# Antibody Fv variants against a bacterial MerR family transcriptional regulator

Target, a bacterial MerR family transcriptional regulator (possibly a single domain): MKTIDLQAFLLDSRIERVVLERWIARRWVLSIDDDGQPVLTDADAARACFIRDLTRDFGVNDEGIDLVLHLVDQLHGLRRMLADVRVQLDTVSPGQRDSTG

Starting Fv, numbered sequentially along each chain: VH: EVQLQESGPSLVKPSQTLSLTCSVTGDSISSRSWSWIRKFPGNKLEYMGYISSKGFTGYHPSLKSRISITRDTSKNQYYLQLNSVTTEDTATYYCARGNLDYWGQGTSVTVSS VL: DIVLTQSPATLSVTPGDSVSLSCRASQSVNKYLHWYQQKSHESPRLLIKYASTLESGIPSRFSGSGSGTDFTLSINSVETEDFGMYFCQQEYTELFTFGGGTKLEIK

Structure prediction before any mutation:
């Protein structure tokens, strides 16, 4: 798990700390607490930047952010499910496939 | 062994521009944010502003119209420029790494005619 | 702006005494509060980060506590090298602010 320098990230992304805390409280961004500060992975940082872009560049309100993140999470879930199905198909030996048909 | 060192004039006349350089060794200035802080007579500290690892800046509201923080990553240096100084800008100026864990020695600047 | 109010302004003690320095924030800074020591003719030195985490190389007689708006720096058995100025600083906002300082001086 790669973690980021939070202060550097906030300054570079121009996300205010209070805003990030609000997003964490809403479970829009996940974090682990260490030494009393949130610890974000690079994936968490990318998600925060995505939320920032939705609000700042597209003017999406909180309800819209909820919807978009829900749909994105559903998409990732479906992609993971599809990948699992592909692995199961690839691991079915020719003998097992022949026994079914 | 991160080290920061301020350099620049110790005396500046009112209405002129104060220009300071911070030279950094033991760390790359492009990988972190960097700050300027000053200490007034009477031991009051003021955070002046920062430059982020991507080059974004933020400035104290009282200084916003006359402060500029810039950098030269090839020299591993960053700079403070404060325009239109008055005697109220007399202070010891410090450069520091962005989370203020490493500070320079400080440079005393007097604004006087 | 988040205003940090330090008290007392001056604290006179004898070496060996234990002391506590207060820092109060005008609004919550969670745990994003740091403590610095500045001796005469030196630059500030980070002592405590994130309210309670001792910086590497700092003697264990220093400790910090608090969260939100009320913070305390404690020095157990003050030594002669501890006299000087102590500042708190908040890292909650992008533009930091400092407390007015507490001078720790020999009685």
């Amino acid at each position: 798990m790669k973690t980021i320098d939070l202060q550097a990230f906030l300054l570079d992304s121009r996300i205010e700390r209070v805003v990030l805390e609000r997003w964490i409280a809403r479970r829009w961004v996940l974090s682990i607490d260490d030494d009393g500060q949130p610890v974000l992975t690079d994936a968490d940082a990318a998600r925060a930047c995505f939320i920032r872009d939705l609000t700042r560049d597209f003017g999406v309100n909180d309800e819209g952010i909820d919807l978009v993140l829900h749909l994105v999470d559903q998409l990732h879930g479906l992609r993971r499910m599809l990948a699992d199905v592909r692995v199961q198909l690839d691991t079915v030996s020719p003998g097992q496939r022949d026994s079914t048909g | 062994e991160v080290q920061l060192q301020e350099s620049g004039p110790s005396l500046v006349k009112p209405s002129q521009t104060l220009s300071l350089t911070c030279s950094v060794t033991g760390d790359s200035i492009s990988s972190r944010s960097w700050s300027w802080i000053r200490k007034f007579p009477g031991n009051k500290l003021e955070y002046m502003g920062y430059i982020s690892s991507k080059g974004f800046t933020g400035y104290h509201p009282s200084l916003k119209s006359r402060i500029s923080i810039t950098r030269d990553t090839s020299k591993n240096q960053y700079y403070l420029q404060l325009n239109s100084v008055t005697t109220e800008d007399t202070a010891t100026y410090y450069c520091a790494r962005g989370n203020l864990d490493y500070w320079g020695q400080g440079t005393s600047v007097t604004v006087s005619s | 702006d988040i205003v940090l109010t330090q008290s007392p302004a001056t604290l006179s003690v004898t070496p060996g005494d234990s002391v506590s320095l207060s820092c109060r924030a005008s609004q919550s800074v969670n745990k994003y509060l740091h403590w610095y020591q500045q001796k005469s003719h030196e630059s500030p030195r980070l002592l405590i980060k994130y309210a309670s985490t001792l910086e590497s190389g700092i003697p264990s007689r220093f400790s910090g506590s608090g969260s939100g708006t009320d913070f305390t720096l404690s020095i157990n058995s003050v030594e002669t090298e501890d006299f000087g100025m102590y500042f708190c600083q908040q890292e909650y906002t992008e533009l930091f602010t400092f407390g007015g300082g507490t001078k720790l001086e020999i009685k």

All structures and binding effects reported here were predicted by computation, and none was measured.

## Loops facing L11, D12 and R17

The model suggested that H:S33Y + L:Y32D left affinity about where it was, so the starting design was kept. (H: and L: mark the binder's heavy and light chains; unprefixed residues belong to the target.) In CDR-H1, H:Y33 lay against Q7, A8 and L11, where serine had only grazed L11. In CDR-L1, L:D32 formed a salt bridge with R17 but gave up the tyrosine's hydrogen bond to it and its packing against R17, Q37 and P38. L:E91 and L:Y92 also lost their bonds to R17, while contacts appeared elsewhere. Gains and losses may have cancelled.

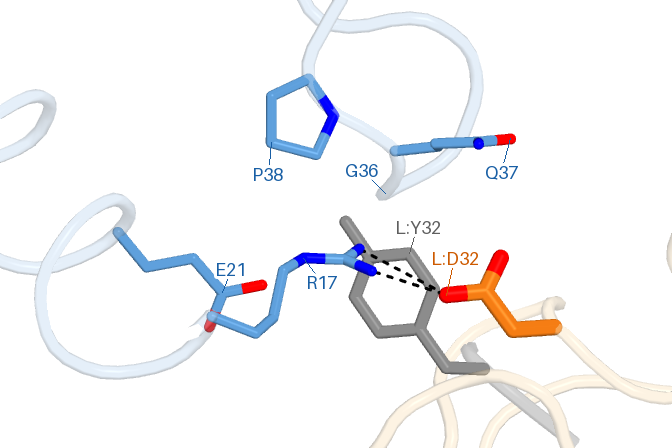
L:Y32D near R17, E21, Q37 and P38, with the old side chain in gray, the new one in orange and target residues in blue. Dashes in these pictures mark polar contacts in a single prediction; a bond that most other predictions lack is treated as absent in the text.

Predicted binding worsened with H:F56Y + L:N30Y. In CDR-H2, H:Y56 rested against D12 and R14 as phenylalanine had. In CDR-L1, L:Y30 lost the asparagine's hydrogen bond to E21, and L:Y92 also let go of that glutamate. The weakened hold on E21 was the likelier cause.

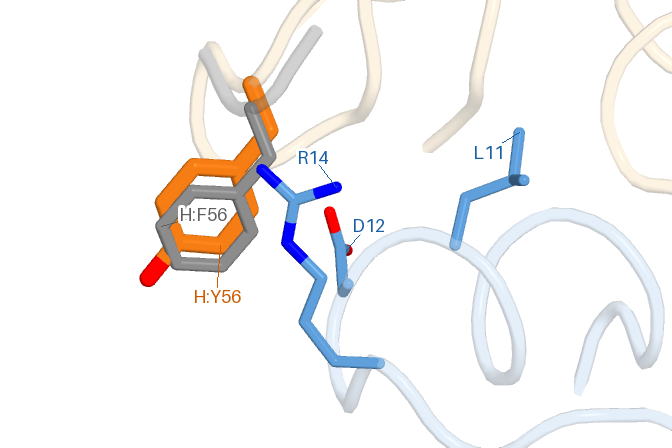
H:F56Y beside L11, D12 and R14.

The predicted effect of H:K54H + L:Y50K was a loss of affinity. H:K54 had contacted D12 and made a backbone hydrogen bond to it, while L:Y50 in CDR-L2 had packed against and hydrogen-bonded to Q37. The variant could not be placed reliably on the target, so its contacts offered no explanation.

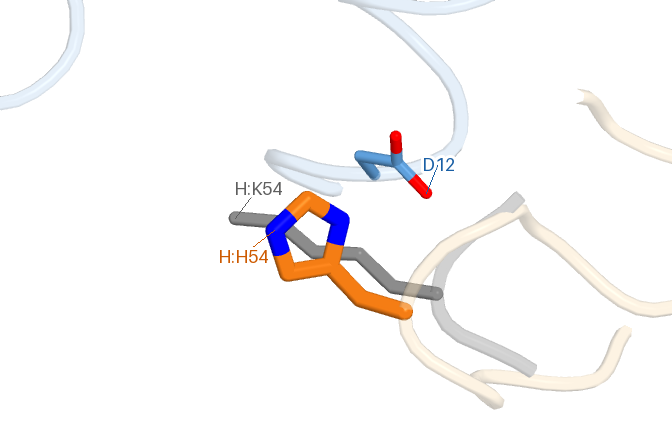
H:K54H beside D12.

In modelled binding, the H:F56W + H:G98N variant was improved, and it became the best design so far. H:W56 kept the packing against D12 and R14 and added a hydrogen bond to the D12 backbone, for which tryptophan, unlike phenylalanine, has a ring donor. In CDR-H3, H:N98 hydrogen-bonded to Q7, where glycine had made no lasting contact. Either or both could have contributed.

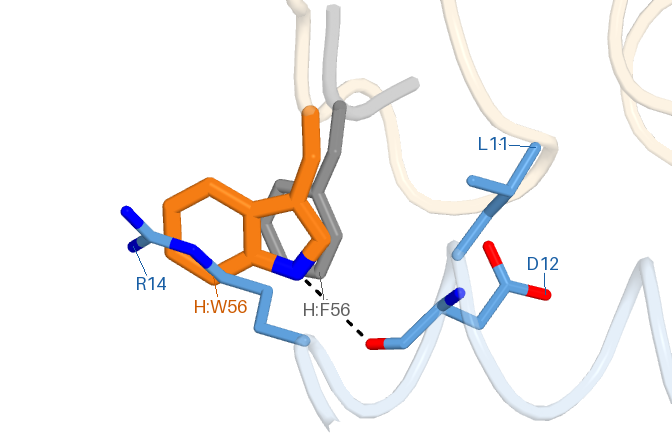
H:F56W beside L11, D12 and R14.

## The CDR3 loops near Q7, R17 and E21

Variant H:N99G + L:Y92W gave a predicted affinity loss against the new best design. H:N99 had only brushed D5 and Q7, and glycine made no stable contact. In CDR-L3, L:W92 still covered R17, V18 and E21, but lacked the tyrosine's hydrogen bond to E21 and backbone bond to R17. L:Y32 switched its hydrogen bond from R17 to E21. Aromatic bulk alone apparently did not preserve this polar network.

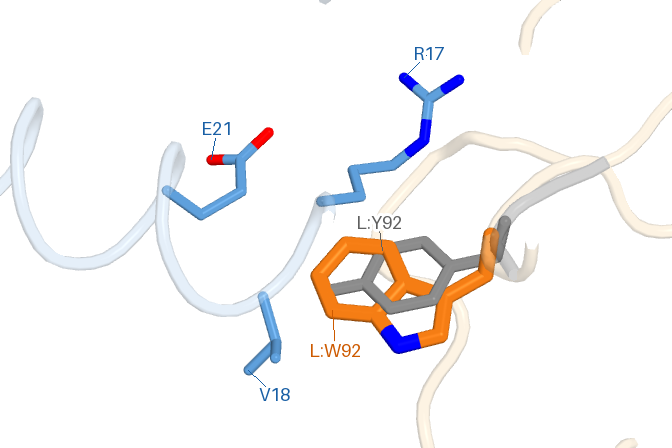
L:Y92W beside R17, V18 and E21.

The next changes were L:E91S + L:T93G, and the computed outcome was little difference in binding; they were not kept. L:S91 retained the backbone hydrogen bond to R17 but lost the glutamate's salt bridge to it and contact with Q7. L:G93 just reached Q7, where threonine had made no persistent contact, and L:Y92 lost V18. The salt bridge seemed dispensable in this combination.

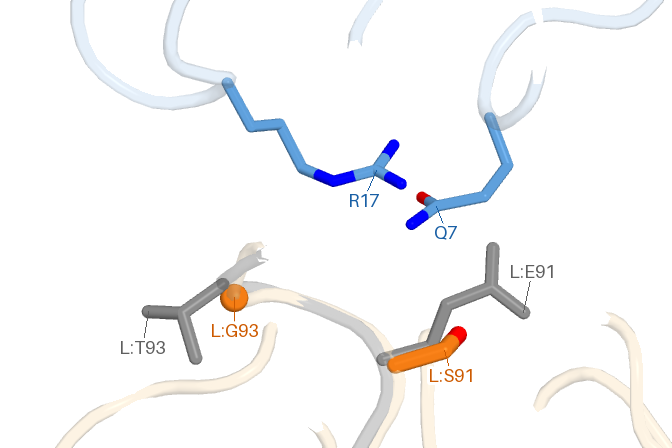
L:E91S + L:T93G near Q7 and R17.

## The aromatic positions of CDR-H2 and the light chain

The model suggested that H:Y50I + H:W56Y left affinity far lower than before. These CDR-H2 changes removed the ring lying against L11 and the tryptophan that bonded to the D12 backbone. No dependable binding arrangement emerged. Isoleucine, though hydrophobic, may not have reached L11 as tyrosine did.

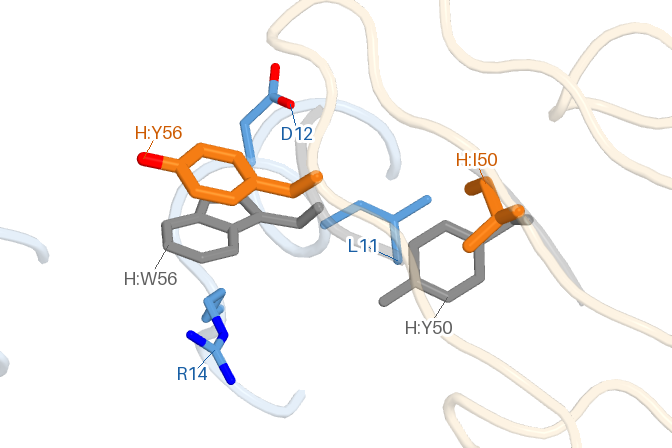
H:Y50I + H:W56Y, laid onto the earlier design's pose, near L11, D12 and R14.

Predicted binding worsened sharply with L:Y50G + L:Y92L. Glycine gave up the packing against Q37. L:L92 touched only V18, losing the tyrosine's packing and hydrogen bonds at R17 and E21, and L:Y32 again shifted its bond from R17 to E21. Removing both rings probably left too little surface against the target.

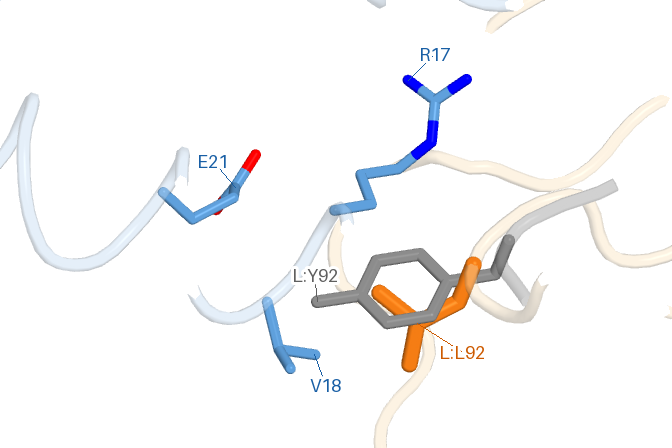
L:Y92L beside R17, V18 and E21.

For H:W56R + L:Y92W, the prediction was a loss of affinity. H:R56 kept the tryptophan's contacts with D12 and R14, but placed a positive charge near R14, a plausible source of repulsion. H:S52 lost touch with L11. L:W92 again packed without bonding to R17 or E21, and new contacts from L:Y32, L:Y50 and L:E91 apparently did not compensate.

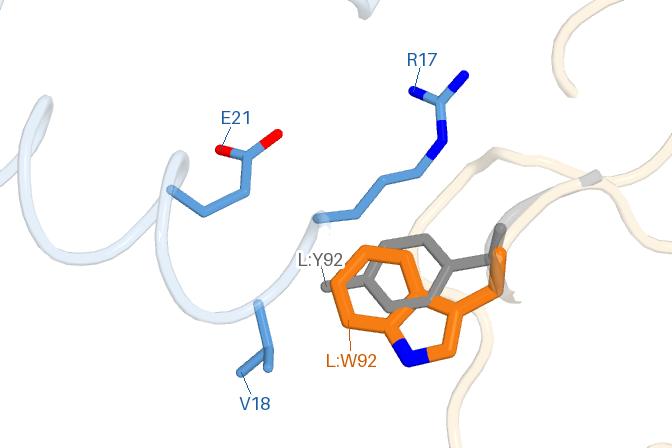
L:Y92W beside R17, V18 and E21.

In modelled binding, the H:W56N + L:N30S variant was severely impaired. H:N56 only skimmed L11, D12 and R14, losing the tryptophan's packing and hydrogen bond. L:N30 was by now marginal at E21, as was the serine replacing it. L:Y32 and L:Y92 also lost their hydrogen bonds to R17. The missing bulk at H:56 seemed the likelier cause.

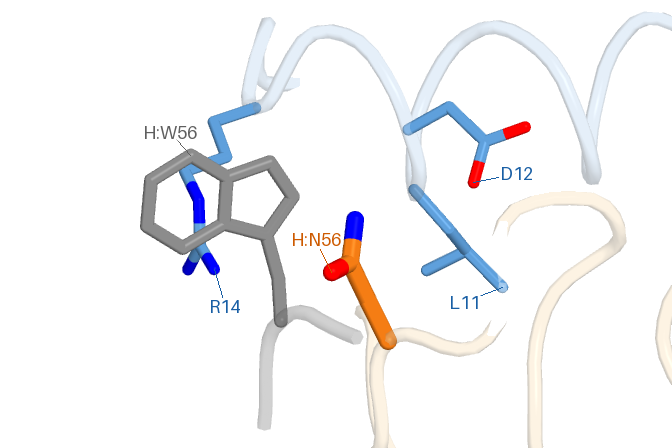
H:W56N beside L11, D12 and R14.

## CDR-H1, CDR-H2 and the light-chain contacts near Q7 and R17

Variant H:S33R + H:S52E gave a large predicted affinity loss. H:S33 had sat at the edge of L11, while H:S52 in CDR-H2 had contacted L11 and hydrogen-bonded to D12. The variant's placement was uncertain. Long charged side chains may have crowded L11, and glutamate could also have repelled D12.

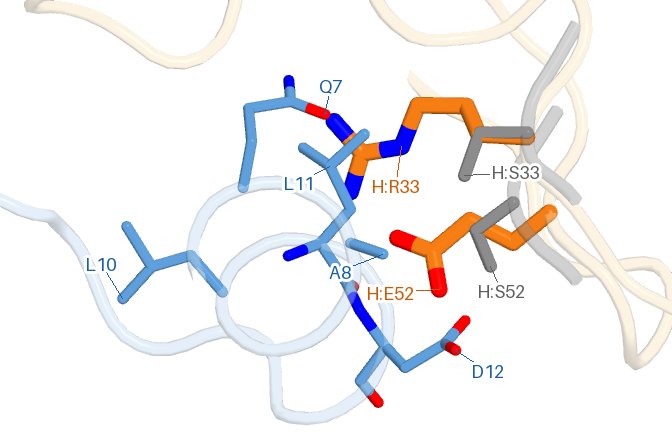
H:S33R + H:S52E, laid onto the earlier design's pose, near Q7, A8, L11 and D12.

With H:R32Y + L:F96L, the computed outcome was essentially unchanged binding, and the best design so far stood. H:R32 in CDR-H1, initially salt-bridged to D5, now only grazed it, and tyrosine made no lasting contact. At L:96 in CDR-L3, both residues merely brushed Q7. L:E94 gained a salt bridge with R14. Both changed positions appeared peripheral.

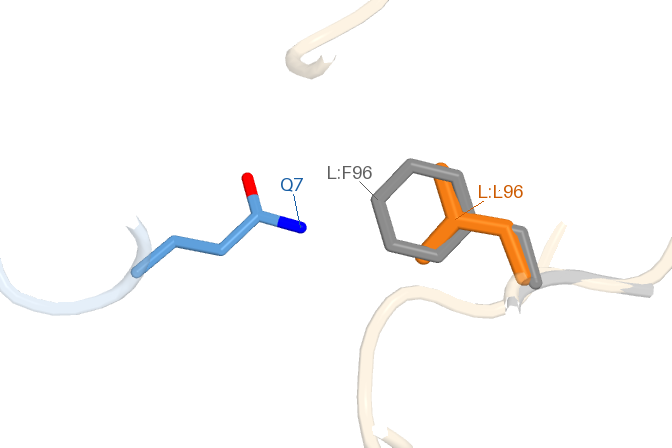
L:F96L beside Q7.

The model suggested that H:S52Y + L:Y32F left affinity much lower than before, and it found no trustworthy pose. Tyrosine may have been too large for the serine's place against L11 and D12. Phenylalanine at L:32 lacked the hydroxyl available for hydrogen bonding to R17. The two effects could not be separated.

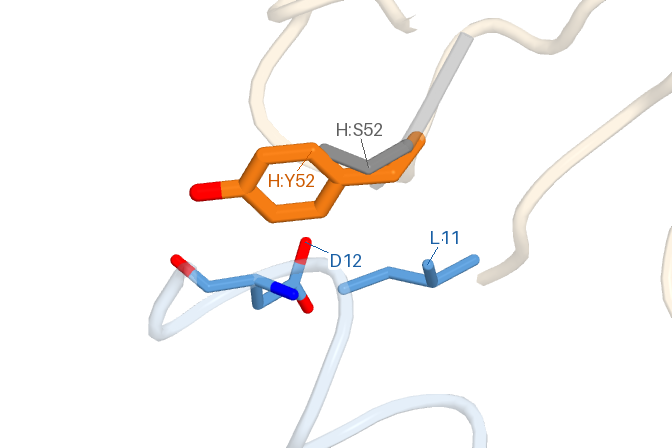
H:S52Y, laid onto the earlier design's pose, beside L11 and D12.

Predicted binding worsened with L:Y92F + L:F96H. L:F92 still lay against R17 and V18, but lost E21 and the backbone bond to R17. L:H96 stayed as marginal at Q7 as phenylalanine had been. New hydrogen bonds from H:N99 to Q7 and L:Y32 to E21 did not appear to offset this. The result again pointed to the tyrosine hydroxyl at L:92.

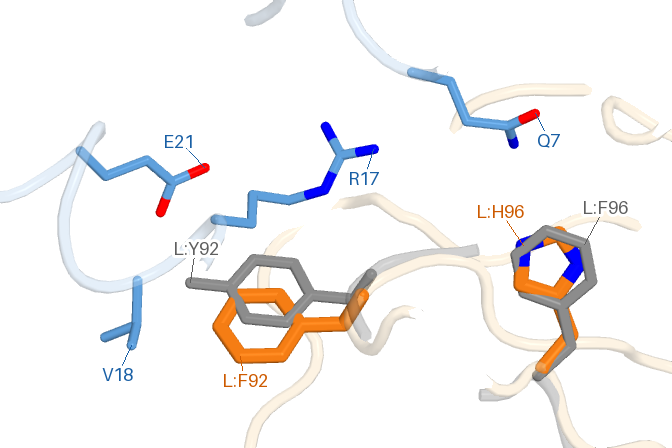
L:Y92F + L:F96H near Q7, R17, V18 and E21.

The predicted effect of H:K54R + L:Y32R was a large loss of affinity. H:K54 had engaged D12, and L:Y32 had packed against and hydrogen-bonded to R17. The complex could not be modelled with confidence. The first change conserved charge, whereas the second set one arginine opposite another, making repulsion a possible cause.

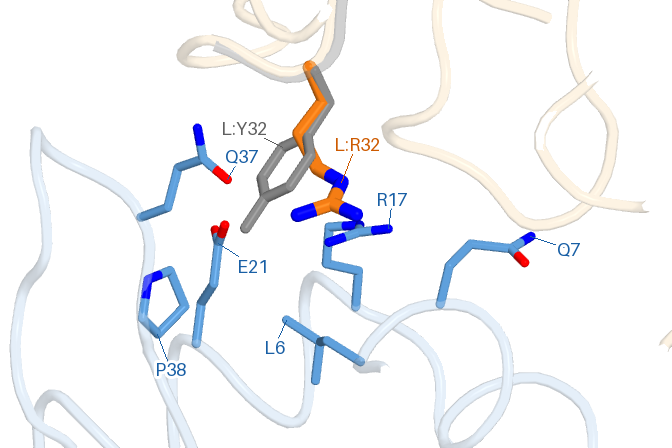
L:Y32R, laid onto the earlier design's pose, near Q7, R17, E21 and Q37.

In modelled binding, the H:Y50S + L:N30S variant was greatly impaired, and its position on the target was unresolved. L:N30 had made only slight contact with E21, whereas H:Y50 had lain against L11. Like the earlier isoleucine variant, this suggested a need for the ring at H:50, although neither variant isolated it.

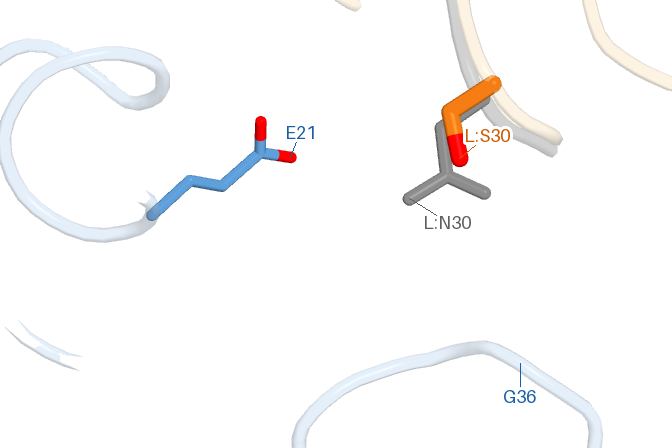
L:N30S, laid onto the earlier design's pose, near E21 and G36.

Variant H:S33P + H:S53R gave a predicted affinity gain and became the best design so far. H:P33 set its compact nonpolar ring against A8 and L11, where serine had only grazed L11. In CDR-H2, H:R53 kept the backbone hydrogen bond to D12, exchanged the serine's side-chain bond for a salt bridge, and packed against A8 and D12. Both changes suited this helix's mix of nonpolar and acidic side chains, and neither could be credited alone.

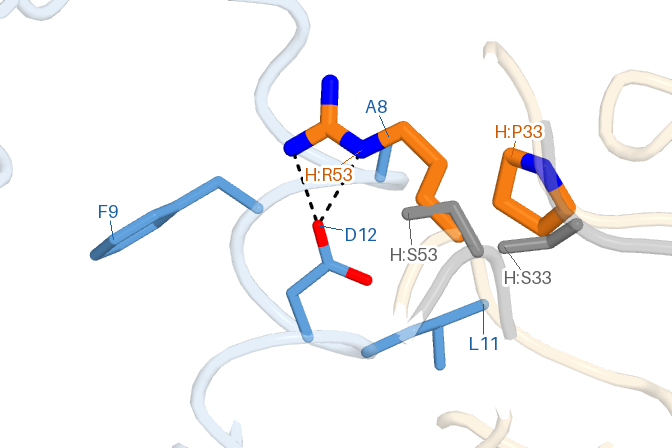
H:S33P + H:S53R near A8, F9, L11 and D12.

## The final design

The best design overall carried H:S33P + H:S53R + H:F56W + H:G98N, with the light chain unchanged. It was predicted to bind far better than the starting design, and its interface was modelled with confidence. The H:N98 bond to Q7 was not among its final contacts, leaving that change's contribution uncertain.

Final Fv: VH: EVQLQESGPSLVKPSQTLSLTCSVTGDSISSRPWSWIRKFPGNKLEYMGYISRKGWTGYHPSLKSRISITRDTSKNQYYLQLNSVTTEDTATYYCARNNLDYWGQGTSVTVSS VL: DIVLTQSPATLSVTPGDSVSLSCRASQSVNKYLHWYQQKSHESPRLLIKYASTLESGIPSRFSGSGSGTDFTLSINSVETEDFGMYFCQQEYTELFTFGGGTKLEIK

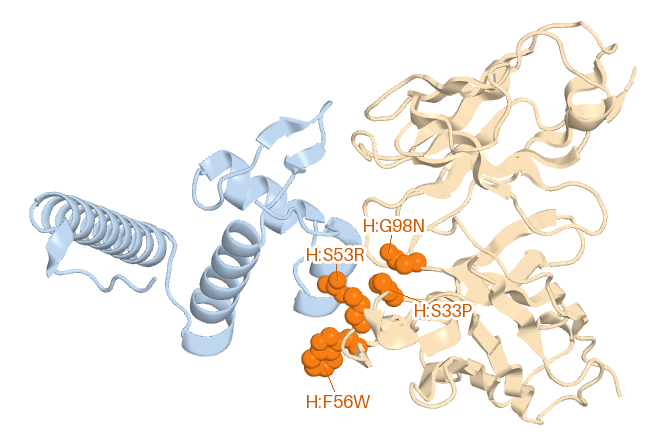
The final complex, with the target in pale blue, the binder in pale orange and side chains that differ from the start as orange spheres.

## What the predictions favored

Because every variant carried two changes, these preferences remain inferences. Around A8, L11, D12 and R14, the predictions favored a compact nonpolar residue at H:33, tyrosine at H:50 against L11, and a small hydrogen-bonding serine at H:52. They also favored arginine at H:53 to pair with D12, the original lysine at H:54, and tryptophan at H:56 to combine broad packing with a bond to the D12 backbone.

Around R17, V18, E21 and Q37, they favored tyrosines at L:32, L:50 and L:92, whose rings supply packing and whose hydroxyls can hydrogen-bond. Every variant replacing L:Y92 had lower predicted affinity. H:32, L:91, L:93 and L:96 accepted some changes with little effect, as did L:32 with an aspartate facing R17.

The predictions argued against positive charge at H:56 or L:32, next to R14 and R17, and against bulky or acidic residues at H:52. They also disfavored trading the interface's aromatic rings for small or aliphatic side chains at H:50, H:56, L:50 and L:92.